# A nanobody against a PemK/MazF toxin, mutation by mutation

Our target was a Nocardia toxin of the PemK/MazF family, part of a type II toxin-antitoxin system. The site paired one face of a helix with a neighbouring loop.

Target sequence: MKRGEVWTCAPMRPSGEPMPGRRPVIVVSDTSVIDSPYRWLHVVPLHDSDPGHLLATKTAHGWANALEIHPVYRPWLTEAVGALTEHEAESLDARLRATVGL

Starting nanobody, numbered sequentially rather than by an antibody scheme: QVQLQESGGGLVQAGGSLRLSCAASGSISGIIAEGWYRQAPGKEREFVAAILSGVARDYADSVKGRFTISRDNAKNTVYLQMNSLKPEDTAVYYCAVLTLGRLGYDYWGQGTQVTVSS

Computed backbone of the complex, before any changes:
Amino acid sequence: MKRGEVWTCAPMRPSGEPMPGRRPVIVVSDTSVIDSPYRWLHVVPLHDSDPGHLLATKTAHGWANALEIHPVYRPWLTEAVGALTEHEAESLDARLRATVGL
Amino acid sequence: QVQLQESGGGLVQAGGSLRLSCAASGSISGIIAEGWYRQAPGKEREFVAAILSGVARDYADSVKGRFTISRDNAKNTVYLQMNSLKPEDTAVYYCAVLTLGRLGYDYWGQGTQVTVSS
Repeated sequence: MKRGEVWTCAPMRPSGEPMPGRRPVIVVSDTSVIDSPYRWLHVVPLHDSDPGHLLATKTAHGWANALEIHPVYRPWLTEAVGALTEHEAESLDARLRATVGL
Repeated sequence: QVQLQESGGGLVQAGGSLRLSCAASGSISGIIAEGWYRQAPGKEREFVAAILSGVARDYADSVKGRFTISRDNAKNTVYLQMNSLKPEDTAVYYCAVLTLGRLGYDYWGQGTQVTVSS
């Protein structure tokens, strides 16, 4: 797993039962967090439709809204489905910095 | 009521240049992003360029290296310098501003036509 990869996020109860909210997400946690045993990561969900504002990034995998930074449980990331291009990642990074005031 | 007004559109030959301007009629506080979209006939509106948090600049792949977004803070005006224009750049260009105020507003201009002849 690397920053900027697109994964299927499949939320599950502790029993292993599926929860609602299965969707593709972009991993945006720092590499040091991703490479650690820490159980939680930050992701940006992908949507099928354009949110229609300047903090959205169009990708080959859908639209990423930089206002939607979500914590997820690492085992919910079940399958790698792709990665952002360099330009897509740069566009999202600039928007994430703007969103959080960095 | 604050309004955005675009100017600088027109007809130009392929390979030519145009400079679009977007002026605000008053103060807009809490700007987090400002930039340009375009819409060609029969197509969806598409992102062109943005200034994010007043410093970072981002461009659509189709215009990168040809278009430059900038801001004149003294004039409260955003510019889009369009060089090496192609017929596929023909569209109505819209200025947009996104704020994080209590109202959570997108501000949009009325659009300016850019036509690039071959």

The target's loop carried Gly52, His53, Leu54 and Leu55, and its helix ran through His87, Ser91, Ala94, Arg95 and Ala98. The nanobody met them with all three CDRs and some framework, including Tyr37 and Phe47. All structures and all shifts in binding came from computation, and none was checked by experiment. Each variant was built on, and compared with, the current lead, initially the starting nanobody.

## 1. Ile32Glu + Ala33Trp + Ala96Glu

We began in CDR1, where Ile32 lay against target Leu55 and Ala98, and Ala33 against target Leu54, which CDR3's Ala96 only grazed. The result was a large predicted loss, with no reliable binding mode. Two acids and a bulky ring probably suited this nonpolar patch poorly, though their effects could not be separated.

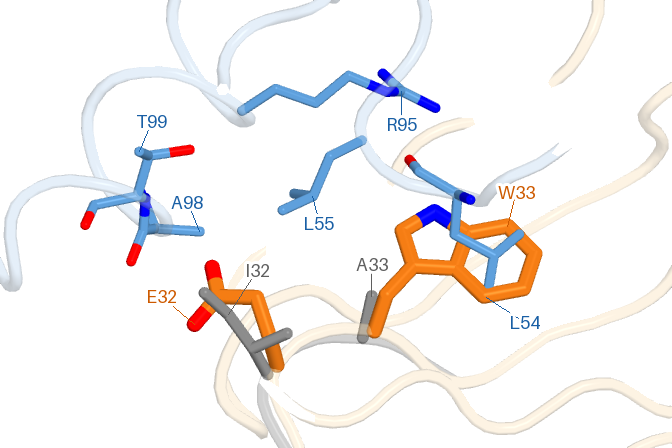
Ile32Glu and Ala33Trp, laid onto the earlier pose near target Leu54, Leu55 and Ala98, with old side chains gray, new ones orange and target residues blue. Each close-up shows one of several predicted models, with close polar atoms joined by dashes; only those that persist from model to model count as bonds in the text.

## 2. Ile32Phe

Here only Ile32 changed, the neighbour of target Leu55 and Ala98. Predicted binding held about level, so the lead stayed. The ring kept both contacts and reached target Thr99, while framework Lys64 formed a salt bridge with target Glu90. Extra contacts did not automatically bring a benefit.

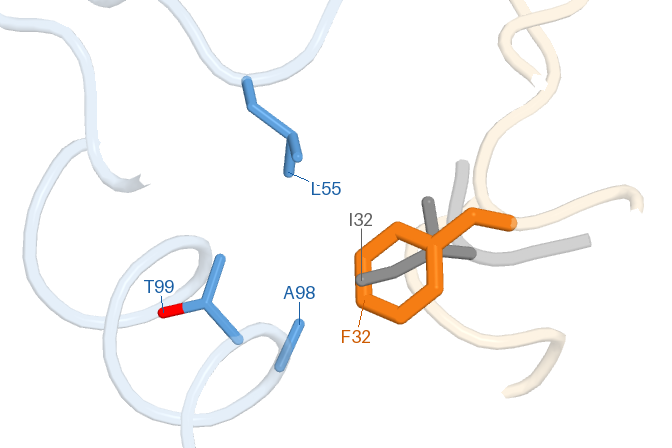
Ile32Phe beside target Leu55, Ala98 and Thr99.

## 3. Gly35Ser

Gly35, in CDR1, brushed target Leu54. The predicted effect of serine was strongly negative, and the complex could not be modelled with confidence. Perhaps even a small side chain crowded the space that received the leucine.

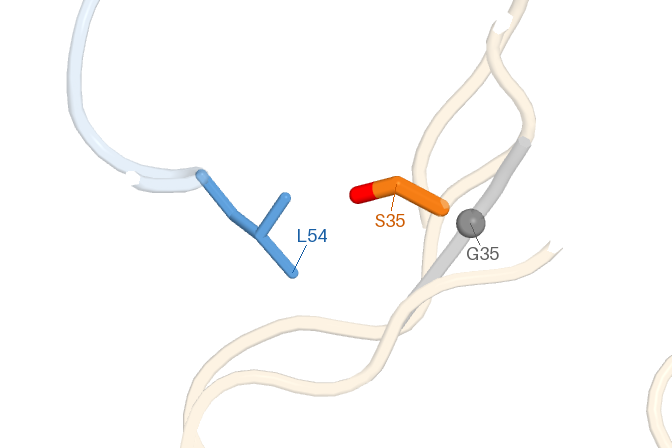
Gly35Ser near target Leu54.

## 4. Leu52Asp + Tyr59Ile + Leu98Ile

In CDR2, Leu52 rested on target Ala94 and Arg95, and Tyr59's backbone hydrogen-bonded to target His87. CDR3's Leu98 met target His53 and Leu55. Together the mutations gave a large predicted loss and no trustworthy pose. Even near an arginine, aspartate may have been a poor substitute for hydrophobic packing, but either isoleucine could also have contributed.

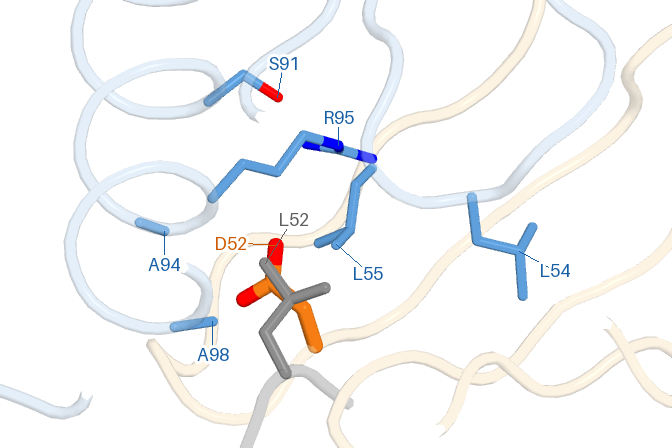
Leu52Asp with target Leu54, Leu55, Ala94 and Arg95.

## 5. Ala33Leu + Tyr59Arg + Leu98His

The nanobody's Ala33 touched target Leu54, Tyr59 bonded through its backbone to target His87, and Leu98 leaned on target His53 and Leu55. The predicted effect was sharply negative, leaving the pose uncertain. Added bulk at 33 and polarity at 98 were both plausible causes.

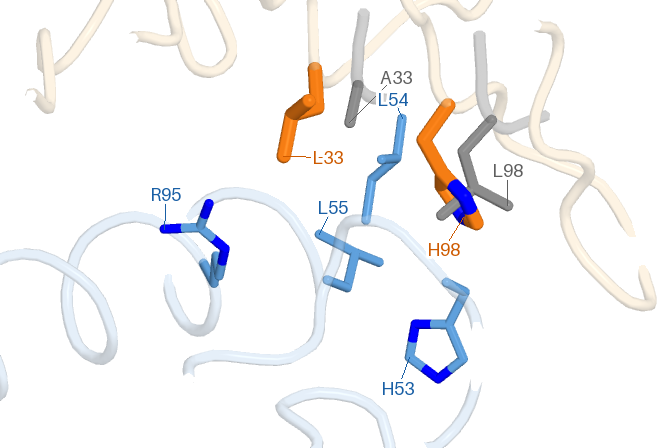
Leu98His and Ala33Leu around target His53, Leu54 and Leu55.

## 6. Ala33Val + Asp58Ala + Asp106Tyr

Besides Ala33, against target Leu54, two aspartates changed. Asp58 in CDR2 hydrogen-bonded to target Ser91 and formed a salt bridge with target Arg95, while Asp106 in CDR3 skimmed target Gly52 and His53. A large predicted loss followed, without a dependable model. Alanine could replace neither of Asp58's polar bonds, although the two enlarged side chains were suspects too.

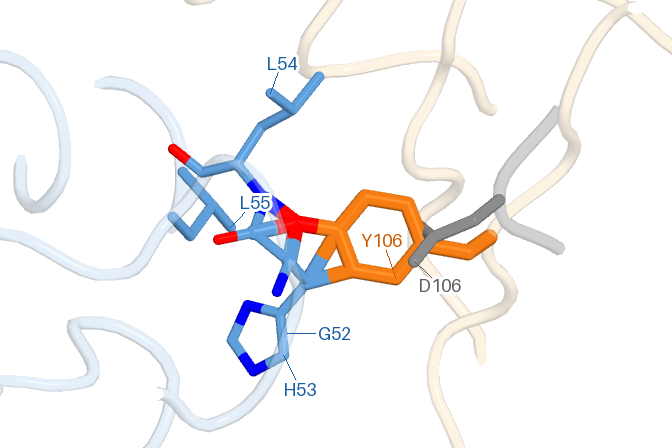
Asp106Tyr by the target loop from Gly52 to Leu55.

## 7. Ala33His

This time Ala33, lying on target Leu54, was mutated alone. That sufficed for a large predicted loss, with no convincing placement of the nanobody. Taken with the tryptophan, leucine and valine variants, it suggested room for little more than a methyl group.

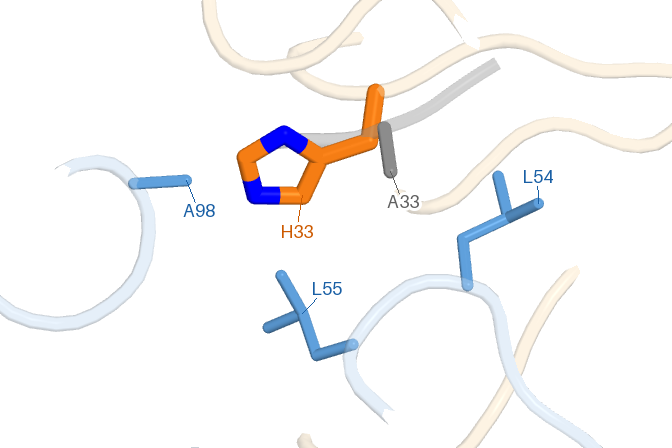
Ala33His near target Leu54, Leu55 and Ala98.

## 8. Ser53Ile

Ser53 of CDR2 sat against target Ala98. With isoleucine, the predicted effect was heavily negative and no credible complex emerged. A hydrophobic group might seem a natural partner for alanine, but this one was probably too large for the gap.

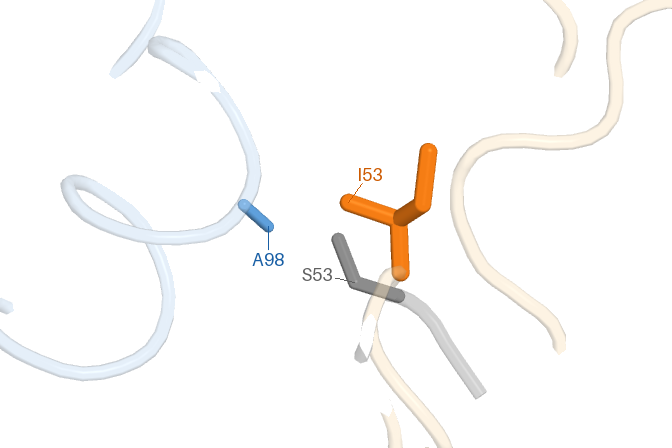
Ser53Ile opposite target Ala98.

## 9. Glu34Ile + Asp58Tyr + Tyr59Leu

CDR1's Glu34 had only marginal contact with target Leu54. Asp58 engaged target Ser91 and Arg95, and Tyr59's backbone engaged target His87. We saw a large predicted loss and an unresolved pose. Removing the charge that paired with Arg95 was one possible explanation among the three mutations.

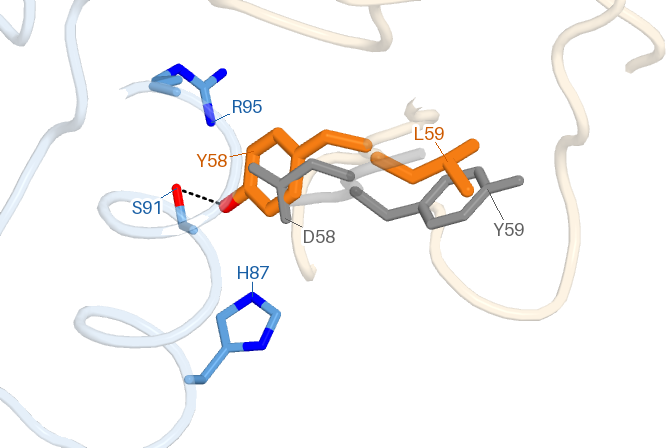
Asp58Tyr and Tyr59Leu facing target His87, Ser91 and Arg95.

## 10. Asp106Asn

Asp106 sat at the fringe of target Gly52 and His53. Swapping acid for amide produced a predicted gain, and this variant became the current lead. Asn106 hydrogen-bonded to the backbone of target Gly52 and settled against His53. Unlike a carboxylate, an amide can donate a hydrogen bond to a backbone carbonyl, which likely explained the benefit.

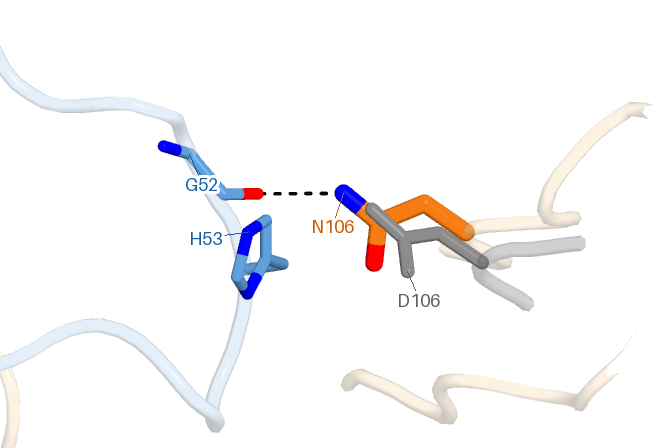
Asp106Asn beside target Gly52 and His53.

## 11. Gly35Asn + Asp58Lys + Tyr59Ile

Gly35 lay just within reach of target Leu54, Asp58 bonded to target Ser91 and Arg95, and Tyr59's backbone to target His87. The predicted effect was severely negative, and the binding mode became doubtful. Lysine would set a positive charge beside Arg95, and asparagine added bulk where serine alone had been costly.

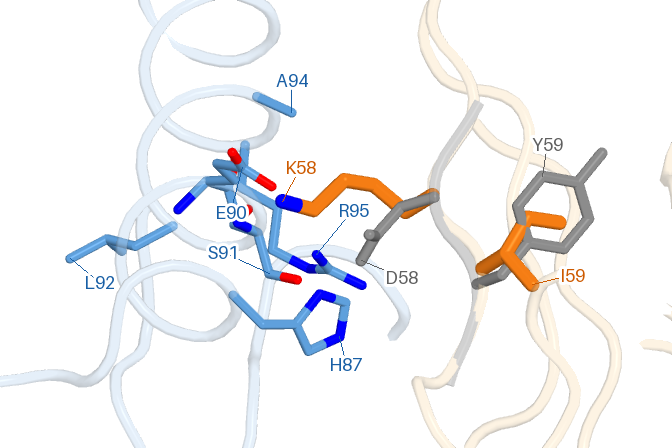
Asp58Lys and Tyr59Ile, laid onto the earlier pose near target His87, Ser91 and Arg95.

## 12. Ile32Ala + Leu52Ile + Ser53Thr

In the current lead, Ile32 touched target Leu55, Leu52 covered target Ala94 and Arg95, and Ser53 met target Ala98. There was no appreciable predicted change, and the lead was retained. Ile52 and Thr53 preserved the existing contacts, while Ala32 nearly lost hold of Leu55. Apparently conservative swaps fitted here, and position 32 was forgiving.

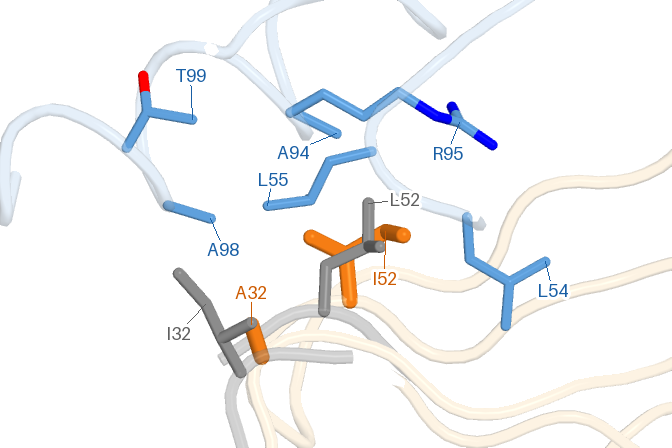
Leu52Ile and Ile32Ala with target Leu55, Ala94, Arg95 and Ala98.

## 13. Ile32Phe + Ala56Ile + Gly101Leu

Ile32 rested on target Leu55, whereas Ala56 in CDR2 and Gly101 in CDR3 had no persistent target contact. The predicted effect was positive, and all three mutations were carried forward.

Phe32 spanned target Leu55 and Ala98, Ile56 lay on target Ala94, Arg97 and Ala98, and Leu101 still made no steady contact. Elsewhere, Lys64 paired with target Glu90, Leu103 reached target Leu67, and Asn106 bonded to the target's Leu54 backbone, though Leu98 left target His53. Broader coverage may have helped, but Ile32Phe alone had been neutral and the other two mutations were never isolated.

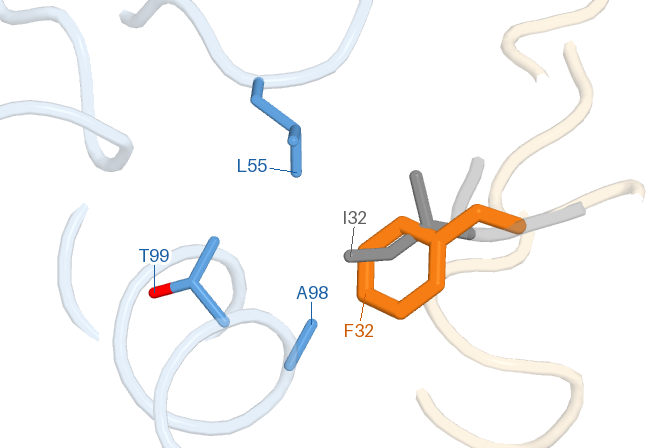
Ile32Phe against target Leu55, Ala98 and Thr99.

## 14. Phe32Ile + Ser53Gly + Ile56Ser

All three original residues touched target Ala98, with Phe32 also on target Leu55 and Ile56 on target Ala94 and Arg97. Predicted binding was essentially unchanged, so the lead stood. Ile32 kept only Leu55, Gly53 and Ser56 made glancing contacts, and the Lys64 salt bridge disappeared. Those interactions thus looked dispensable, which cautioned against crediting Ile56 for the preceding gain.

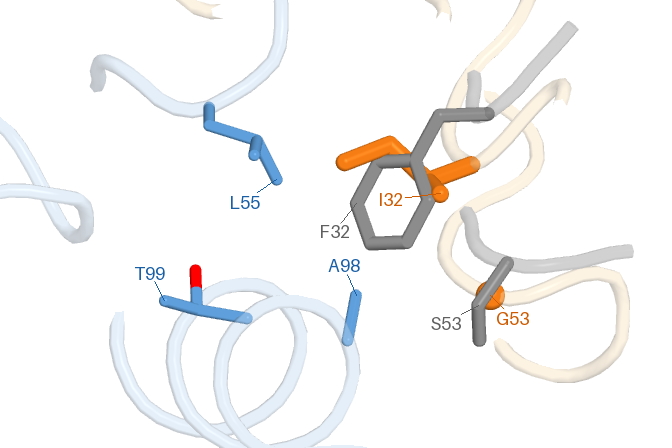
Phe32Ile and Ser53Gly near target Leu55, Ala98 and Thr99.

## 15. Ala33Pro + Ile56Leu + Leu103Tyr

Ala33 contacted target Leu54, Ile56 lay along target Ala94, Arg97 and Ala98, and CDR3's Leu103 touched target Leu67. This combination brought a large predicted loss. Pro33 and Tyr103 each added contact with target Leu55, but Phe32 lost it, and Leu56 retained only Arg97. Since serine had been tolerated at 56, distortion of CDR1 by proline or crowding by tyrosine seemed likelier causes.

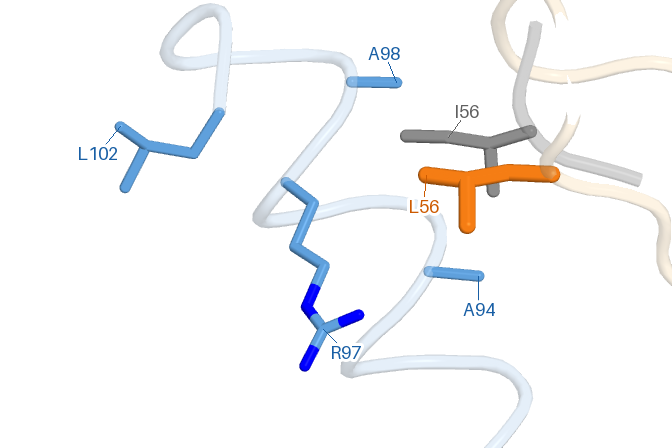
Ile56Leu beside target Ala94, Arg97 and Ala98.

## 16. Ser53Thr + Ala96Ser + Leu98Asn

Ser53 met target Ala98, Ala96 grazed target Leu54, and Leu98 lay on target Leu55. The predicted effect was strongly negative. Thr53 drifted off the target, Ser96 stayed marginal, and Asn98 touched both leucines. Notably, framework Tyr37 lost its hydrogen bonds to the backbone of target His53 and Leu54. Threonine had been tolerated at 53 before, so the polar residues at 96 and 98 may have unsettled the grip on this loop.

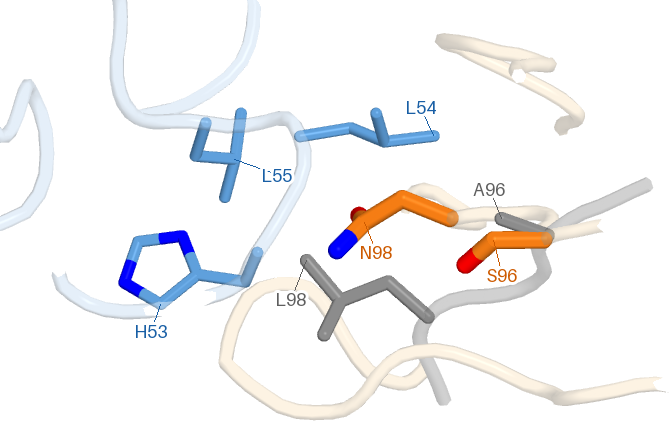
Leu98Asn and Ala96Ser by target His53, Leu54 and Leu55.

## 17. Leu52Phe + Gly104Gln + Tyr105Lys

Leu52 lay on target Ala94 and Arg95. In CDR3, Gly104 skimmed target Pro51, His53 and Leu67, and Tyr105 brushed target His53. A predicted gain made this variant the current lead.

Phe52 gave up Ala94 but reached target Leu54, Leu55, Arg95 and Ala98. Gln104 settled on Leu67, while Lys105 remained peripheral. Leu98 added target His53 and Leu54, and Ser53 let go of target Ala98. A ring bridging the target's loop and helix was an appealing explanation, though it was never tested alone.

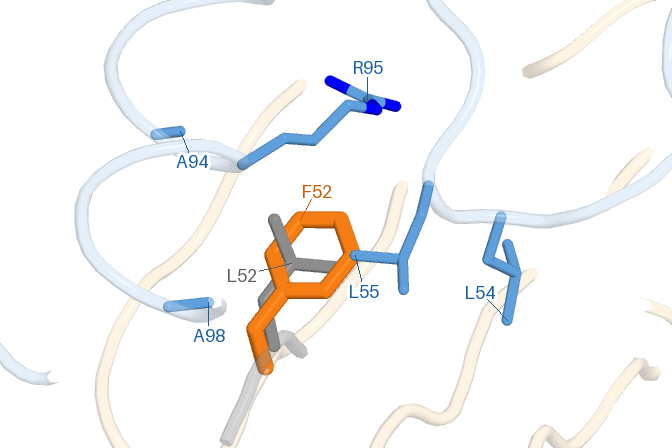
Leu52Phe among target Leu54, Leu55, Ala94, Arg95 and Ala98.

## 18. Ala50Arg + Phe52Val + Asn106Phe

CDR2's Ala50 lightly touched target Leu54, Phe52 bridged the target's loop and helix, and Asn106 bonded to the backbone of target Gly52 and Leu54. The outcome was a large predicted loss with no secure pose. Arginine put bulk and charge beside a leucine, valine shortened the bridge, and phenylalanine removed the amide, so any of them could have been responsible.

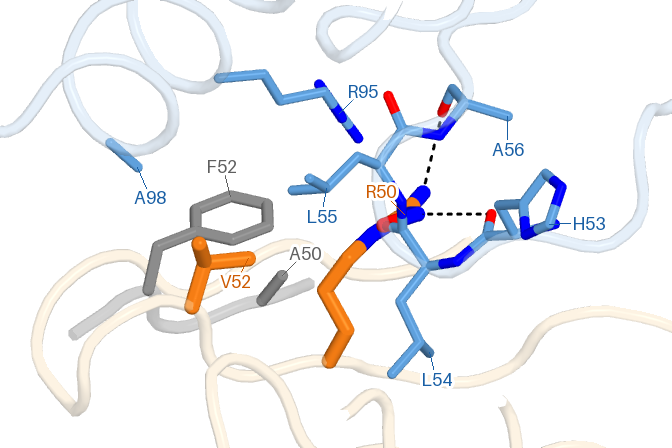
Phe52Val and Ala50Arg near target Leu54, Leu55, Arg95 and Ala98.

## What the target asked of a binder

The best design was variant 17, with a confidently modelled interface and a large predicted gain over the start. It carried Ile32Phe + Leu52Phe + Ala56Ile + Gly101Leu + Gly104Gln + Tyr105Lys + Asp106Asn.

Final sequence: QVQLQESGGGLVQAGGSLRLSCAASGSISGIFAEGWYRQAPGKEREFVAAIFSGVIRDYADSVKGRFTISRDNAKNTVYLQMNSLKPEDTAVYYCAVLTLLRLQKNYWGQGTQVTVSS

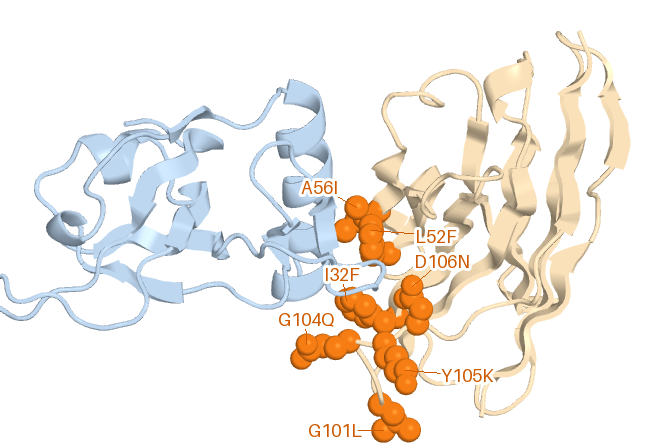
The final complex, with the target pale blue, the nanobody pale orange and side chains differing from the start as orange spheres.

The predictions favored a snug, nonpolar surround for target Leu54 and Leu55, with small Ala33 and Gly35 leaving room beside the nanobody's Phe47, Phe52 and Leu98. They also favored hydrogen-bond donors for that loop's backbone, namely Tyr37 and Asn106, the latter being the only improvement traced to a single mutation.

Along the target's helix, the preferred designs kept acidic Asp58 facing Ser91 and Arg95, and kept Tyr59 and Asp61 at His87, although Asp58 and Tyr59 were only changed in combinations. Nanobody positions 32 and 56 appeared more permissive.

What to avoid, by these predictions, was added bulk at nanobody positions 33 and 35, a large side chain at 53 and, less certainly, polar replacements at 52 and 98, aromatic rings at 106, or loss of the acid at 58.